The starting design is an 81-residue minibinder that lays its third helix across a hemerythrin family protein from Ferrovibrio, with its first helix alongside.

Target sequence: MFTLTASMMTGIPQIDAEHRELVEIINTLAEAERHLRSEDAAAALERFRQELESHFQREEAHLESIRFPGLAAHGEHHVKTLDRLQMIRADSAAQTERPGGVATICFDELLRVVLKQDLEVVNWMADGNLRRK

Starting binder sequence: QSKSLIDFMKTEEELKELLENMNENGIRLEERKLRVMIDAVKQRIADEDDPEEKAEYKRMLKRAIKQLEAFKKRRKALEKQ

Here is the predicted structure of the unmutated complex.
Amino acid sequence: MFTLTASMMTGIPQIDAEHRELVEIINTLAEAERHLRSEDAAAALERFRQELESHFQREEAHLESIRFPGLAAHGEHHVKTLDRLQMIRADSAAQTERPGGVATICFDELLRVVLKQDLEVVNWMADGNLRRK
Amino acid sequence: QSKSLIDFMKTEEELKELLENMNENGIRLEERKLRVMIDAVKQRIADEDDPEEKAEYKRMLKRAIKQLEAFKKRRKALEKQ
Repeated sequence: MFTLTASMMTGIPQIDAEHRELVEIINTLAEAERHLRSEDAAAALERFRQELESHFQREEAHLESIRFPGLAAHGEHHVKTLDRLQMIRADSAAQTERPGGVATICFDELLRVVLKQDLEVVNWMADGNLRRK
Repeated sequence: QSKSLIDFMKTEEELKELLENMNENGIRLEERKLRVMIDAVKQRIADEDDPEEKAEYKRMLKRAIKQLEAFKKRRKALEKQ
């Protein structure tokens, strides 16, 4: 079972709520994998990809509205993340018999978003507030 | 899997450079990233059944904690300036 810890919270309520929803899908995927329910696992992976794409679109719109200087780099990272998830689906249909394998990959992709993107946005916003005074 | 989490670990050379040159705000960001990493590795240890993979995660955890303590020590020194 995958869990978002306090350290993984951005402090932005909408973002944190969306991350919780994504982890619920990841845990559904993990449950399906544990029980070797391949069709349910494939459906959960597709749900994760679709919801992550929607999450990225909302984030990018918000970053544009606050004029975040790293928007283009965020967008490129988002495209690469979705491409990696698409590749996992193609490979997993033939190769994944291991419980928890795809769910772990999905959770690691969410952690990558937090570590490389969301915390940088939060840090930029905090630094900008200090400089305005 | 293990490799994915390792991508966020600093080499000894990177750690030394960051500790010498980073301002307090950058250090706080790195501490925050390491806390996320530590929590993620702890979850992985709890769920890992393979003794060799579990041992590797425990080594990663030890390294991450040591790096976090180094950043914390540096931040506290800067706060006194």

The third helix reaches both the target's N-terminal stretch, from Thr3 to Met9, and a helical face running from Asp108 through Leu115 to Asn123. All structures and outcomes here are computational, with a model's assessment of the interface standing in for an assay. Edits always name binder residues.

## Mutant 1: Ser4, Leu29 and Gln43

What does p.Ser4Tyr/p.Leu29Gln/p.Gln43Asn do? Ser4 grazes the target, Leu29 rests on target Leu119 and Asn123, and Gln43 hydrogen-bonds to the backbone of target Thr3.

The mutant is predicted to bind more weakly than the start. Tyr4 gains target Ile105 and Asp108, and Asn43 still bonds to Thr3, but Gln29 leaves Leu119. Losing that nonpolar contact may outweigh the gains.

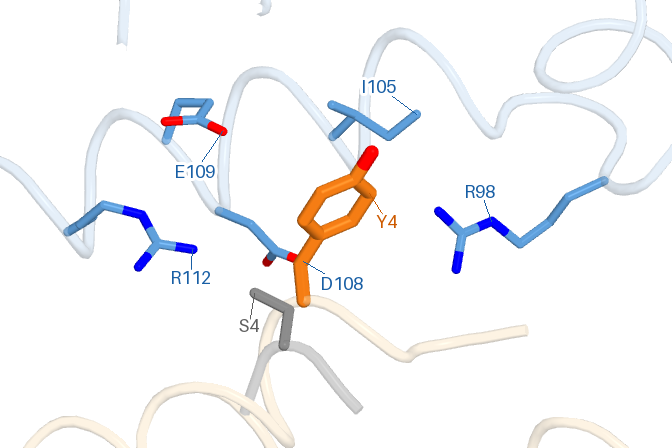
The p.Ser4Tyr edit near target Ile105, Asp108 and Arg112, with the old side chain gray, the new one orange and target residues blue. In every panel, a dashed line is a polar contact in that particular model; the text goes by what most predictions agree on, which may be fewer bonds.

## Mutant 2: Arg35 and Glu56

How does p.Arg35Pro/p.Glu56Arg fare? Arg35, in the third helix, only brushes target Ser7, while Glu56, in the fourth, makes no lasting contact.

This one is expected to be a stronger binder and becomes the running best. The Pro35 backbone hydrogen-bonds to target Ser7, and Arg56 stays clear. Binder Arg32 also bonds to Ser7 and binder Met37 meets target Leu115, although binder Lys33 loses its salt bridge to target Glu120. Proline may reseat the helix, but neither edit is tested alone.

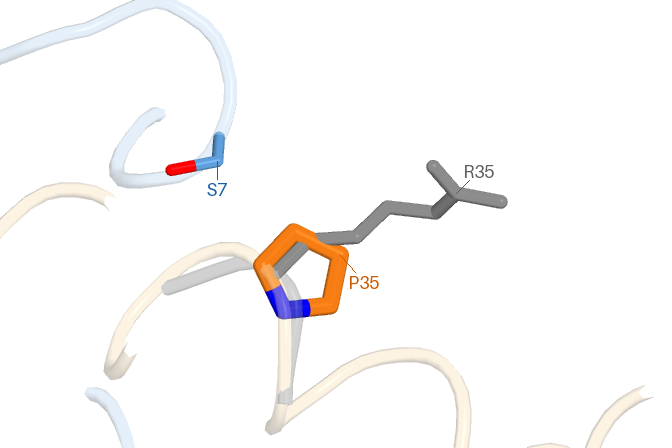
The p.Arg35Pro edit beside target Ser7.

## Mutant 3: Gln1, Phe8 and Lys33

Where does p.Gln1Arg/p.Phe8Tyr/p.Lys33Ile lead? Terminal Gln1 hardly reaches the target, Phe8 in the first helix lies against target Arg112, Leu115 and Lys116, and Lys33 leans on Leu115.

Predicted binding is weaker than for the running best. The binder shifts, Arg1 and Tyr8 find no stable partner, and contacts with target Asn123 disappear, though Ile33 retains Leu115. The added tyrosine hydroxyl may fit poorly, but the shift makes the cause hard to assign.

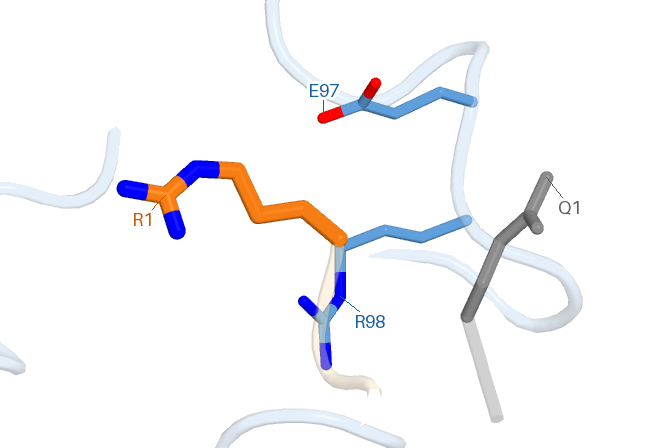
The p.Gln1Arg edit near target Glu97 and Arg98, with the old binder laid onto the new pose.

## Mutant 4: Arg44

What follows from p.Arg44Gln? This third-helix arginine forms a salt bridge with target Asp108.

The mutant is expected to be a much weaker binder. Gln44 only skims target Thr104 and Asp108. Glutamine is shorter and neutral, so the missing charge pair is the likely reason.

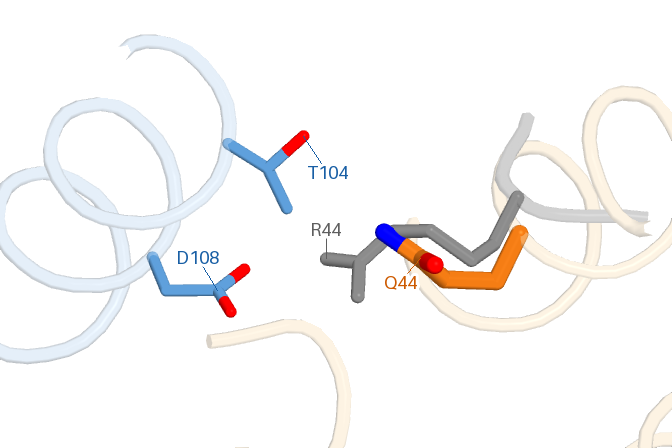
The p.Arg44Gln edit with target Thr104 and Asp108.

## Mutant 5: Phe8

How does the interface take p.Phe8Met? The ring being replaced sits against target Arg112, Leu115 and Lys116.

The design is predicted to bind more tightly, making it the running best. Binder Met8 touches target Leu111, Arg112 and Leu115, and binder Ser4 gains a hydrogen bond to Arg112. A flexible, nonpolar chain probably settles here more easily than a rigid ring.

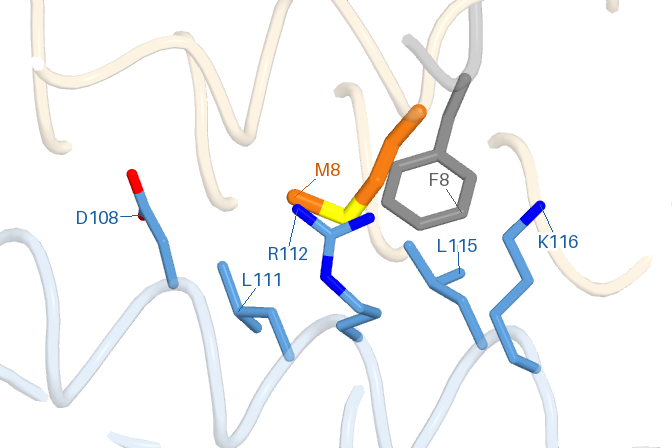
The p.Phe8Met edit among target Leu111, Arg112, Leu115 and Lys116.

## Mutant 6: Met8 and Arg32

What about p.Met8Thr/p.Arg32Trp? Binder Met8 contacts target Leu111, Arg112 and Leu115. Arg32 hydrogen-bonds to the backbone of target Ser7 and Met9 while lying on Leu119.

Much weaker binding is predicted. Thr8 scarcely reaches target Arg112, and Trp32 covers target Asp118, Leu119 and Val122 without the backbone bonds. Either the shorter reach or the lost bonds could be responsible.

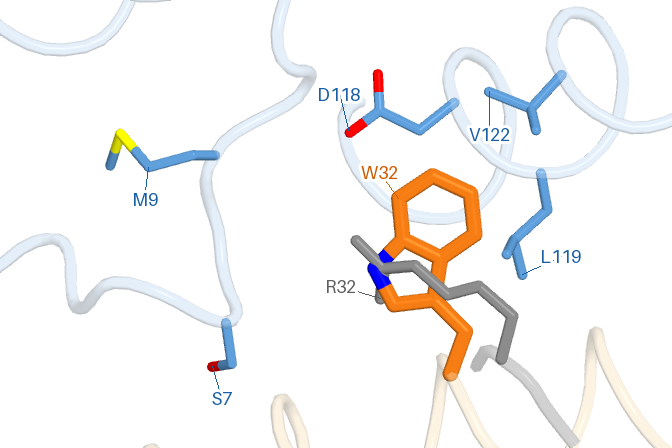
The p.Arg32Trp edit with target Ser7, Met9, Asp118, Leu119 and Val122.

## Mutant 7: Arg32 and Lys33

What happens with p.Arg32Val/p.Lys33Tyr? Arg32 links the target's N-terminal stretch to its Leu119, and Lys33 touches target Leu115 and bonds to its backbone.

A far weaker binder is expected. Val32 loses steady contact, while Tyr33 lies on target Leu115 and Leu119 without the hydrogen bond. Binder Pro35 also releases target Ser7. The ring's packing apparently cannot replace these polar links.

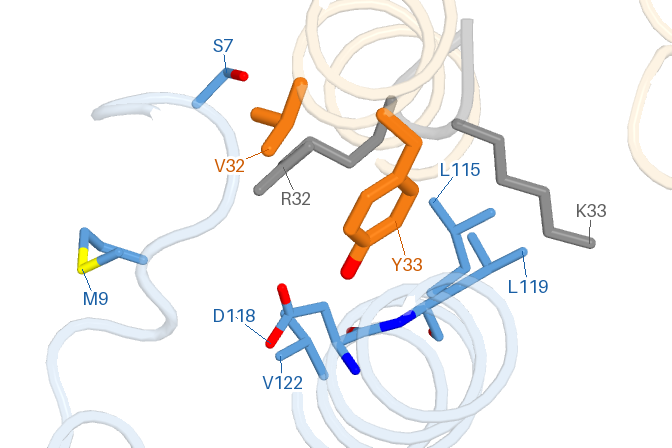
The p.Arg32Val/p.Lys33Tyr edits near target Ser7, Met9, Leu115 and Leu119.

## Mutant 8: Met37

Does p.Met37Leu change anything? The third-helix methionine rests against target Leu115.

Predicted binding is about the same, and the running best stands. Leu37 has no persistent contact, and binder Ser4 lets go of target Asp108 and Arg112, suggesting that these contacts contribute little.

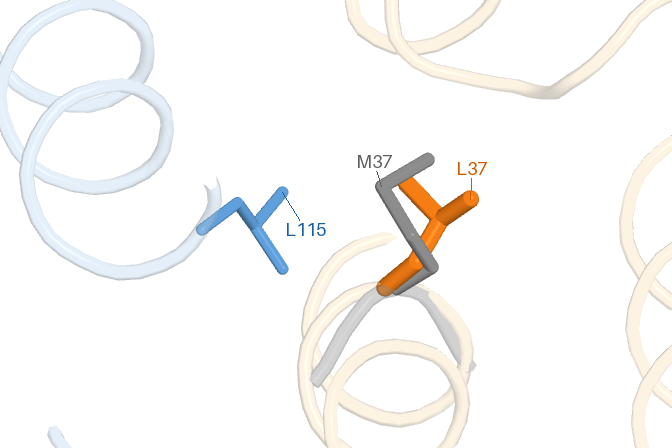
The p.Met37Leu edit beside target Leu115.

## Mutant 9: Asn25 and Leu29

How does p.Asn25Val/p.Leu29Val compare? Early in the third helix, Asn25 meets target Asp127, and Leu29 spans target Leu119, Glu120 and Asn123.

The pair is predicted to bind more weakly. Val25 merely brushes target Asn123, and Val29 keeps only that residue. As with glutamine at position 29, target Leu119 is lost, so leucine's length and nonpolar character may both matter.

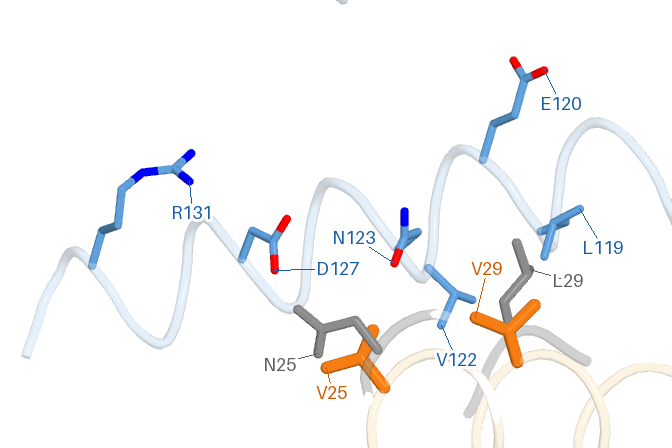
The p.Asn25Val/p.Leu29Val edits near target Leu119, Glu120, Asn123 and Asp127.

## Mutant 10: Val41, Asp47 and Ile65

What comes of p.Val41Phe/p.Asp47Met/p.Ile65Gln? Asp47, late in the third helix, grazes target Met1. Neither Val41 nor Ile65 holds a target contact.

The result is expected to be a stronger binder, and all three edits enter the running best. Met47 and binder Gln43 now lie against target Phe2, while Phe41 and Gln65 remain off the interface. Binder Leu5 gains a backbone bond to target Asp108, and binder Met8 leaves target Leu115. Covering the Phe2 ring is a plausible explanation, though no mutant isolates it.

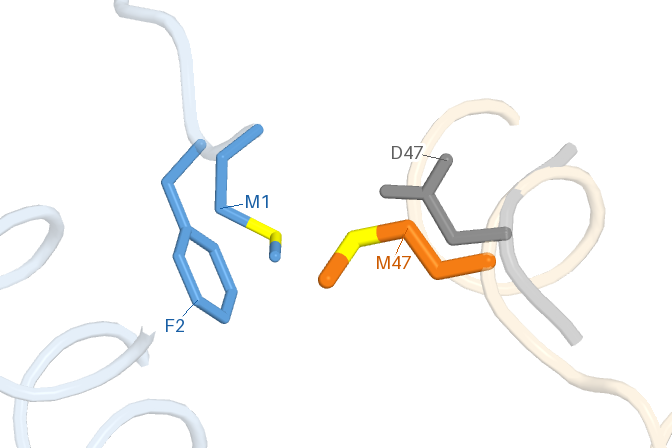
The p.Asp47Met edit with target Met1 and Phe2.

## Mutant 11: Lys33, Val36 and Arg44

What is the effect of p.Lys33Thr/p.Val36Ala/p.Arg44Ile? Lys33 bonds to the backbone of target Leu115, Val36 nestles among target Ser7, Met8 and Leu115, and Arg44 pairs with target Asp108.

The mutant is predicted to bind far more weakly. Thr33 lacks the hydrogen bond, Ala36 loses target Met8, and Ile44 touches target Thr104 and Phe107 with no salt bridge. Given mutant 4, that last loss could suffice.

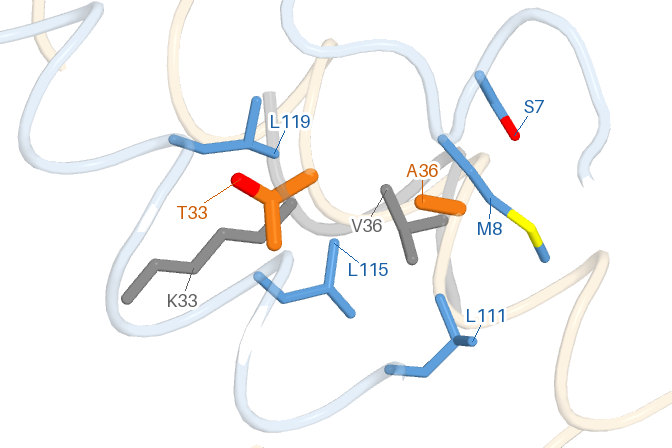
The p.Lys33Thr/p.Val36Ala edits among target Ser7, Met8 and Leu115.

## Mutant 12: Asn25 and Gln43

How does p.Asn25Tyr/p.Gln43Tyr turn out? Asn25 now hydrogen-bonds to target Asn123, and Gln43 touches target Phe2 and bonds to the Thr3 backbone.

It is expected to be a weaker binder. Tyr25 spreads over target Asn123, Trp124 and Asp127, bonding through its backbone, and Tyr43 meets target Phe2 and Phe107 but drops the Thr3 bond. The first helix also loses contacts with target Asp108 and Arg112, so the bulky rings may disturb the fit.

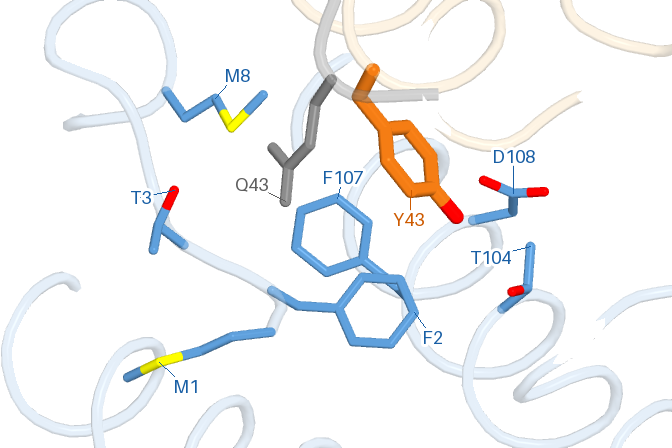
The p.Gln43Tyr edit near target Phe2, Thr3 and Phe107.

## Mutant 13: Arg44

What does p.Arg44Glu bring? The arginine lies on target Thr104 and bridges to Asp108.

Predicted binding is much weaker. Glu44 puts a negative charge near target Asp108, and binder Gln43 comes off target Phe2. Repulsion is likely, but since neutral glutamine also fares badly, losing the salt bridge may be enough.

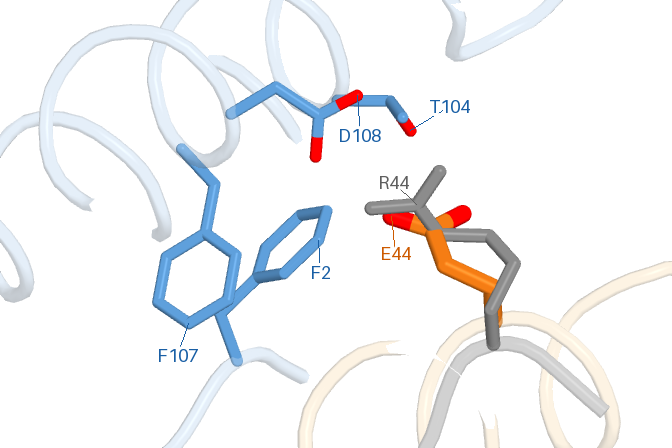
The p.Arg44Glu edit with target Phe2, Thr104, Phe107 and Asp108.

## Mutant 14: Leu5 and Met37

And p.Leu5His/p.Met37Trp? The Leu5 backbone bonds to target Asp108, and Met37 touches target Leu115.

This mutant is expected to be a far weaker binder. His5 sits against Asp108 without the bond, and Trp37 still contacts Leu115. Such modest contact changes do not explain so large a drop.

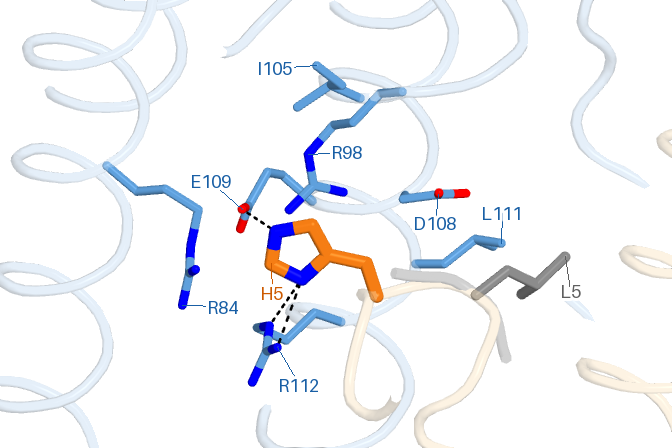
The p.Leu5His edit near target Asp108, Leu111 and Arg112.

## Mutant 15: Ser4, Arg32 and Arg44

Where does p.Ser4Asp/p.Arg32Glu/p.Arg44Gln leave the design? Ser4 hydrogen-bonds to target Arg112, Arg32 to the backbone of target Ser7 and Met9, and Arg44 pairs with target Asp108.

It is predicted to bind much more weakly. Asp4 bonds to Arg112 through its backbone, Glu32 has no stable contact, and Gln44 hydrogen-bonds to Asp108. That neutral bond seems a poor substitute for a salt bridge, and glutamate cannot donate the bonds Arg32 made.

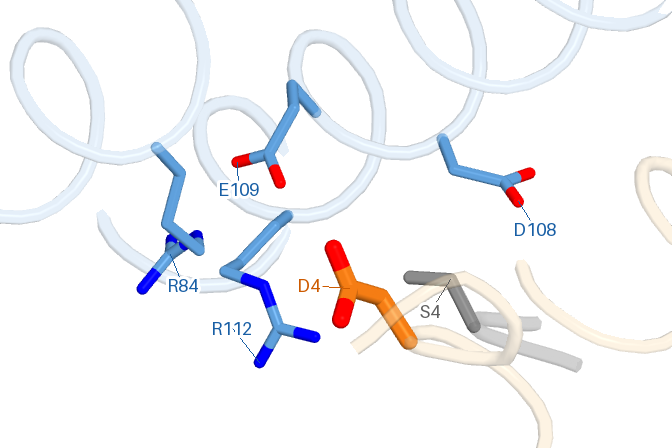
The p.Ser4Asp edit near target Asp108, Glu109 and Arg112.

## Mutant 16: Gln1

What difference does p.Gln1Tyr make? The binder's first residue just brushes target Arg98.

Expected binding is essentially unchanged, so the edit is not kept. Tyr1 is equally peripheral, probably because the chain end lies at the rim of the site.

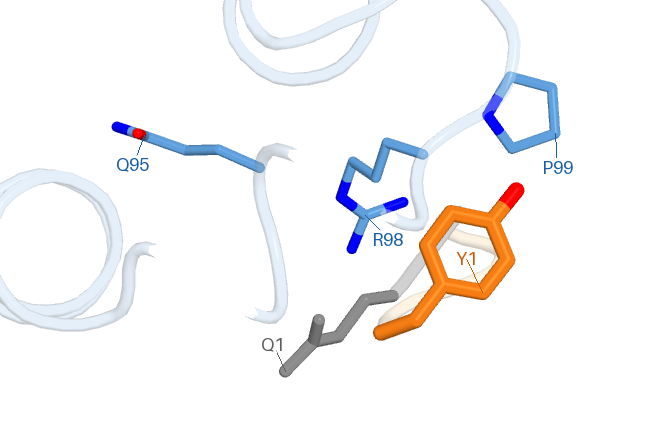
The p.Gln1Tyr edit near target Gln95, Arg98 and Pro99.

## What the predictions favor

The best design overall is mutant 10, carrying p.Phe8Met/p.Arg35Pro/p.Val41Phe/p.Asp47Met/p.Glu56Arg/p.Ile65Gln. It is predicted to bind far more tightly than the start, with a confidently modelled interface.

Final binder sequence: QSKSLIDMMKTEEELKELLENMNENGIRLEERKLPVMIDAFKQRIAMEDDPEEKARYKRMLKRAQKQLEAFKKRRKALEKQ

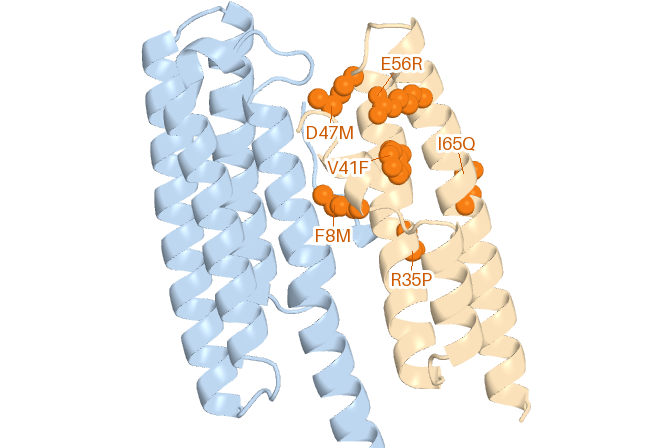
The final complex, with the target pale blue, the binder pale orange and side chains that differ from the start as orange spheres.

Most clearly, the predictions favor a long, positive side chain at binder position 44, facing target Asp108. They also favor arginine at 32, bonding to the backbone of target Ser7 and Met9, although it is only ever replaced alongside other edits. Flexible methionine suits position 8, beside target Arg112.

Less directly, they support binder Leu29 on target Leu119, binder Lys33 and Val36 around target Leu115, binder Pro35 at target Ser7, and binder Met47 on target Phe2. Binder Asn25, Asp39 and Gln43 supply further hydrogen bonds, though Asp39 is never varied. Binder position 1 accepts tyrosine, and 37 accepts leucine.

The predictions argue against neutral or acidic replacements for either interface arginine, against shortening the nonpolar side chains at 8, 29 and 36, and against trading hydrogen bonds for aromatic bulk.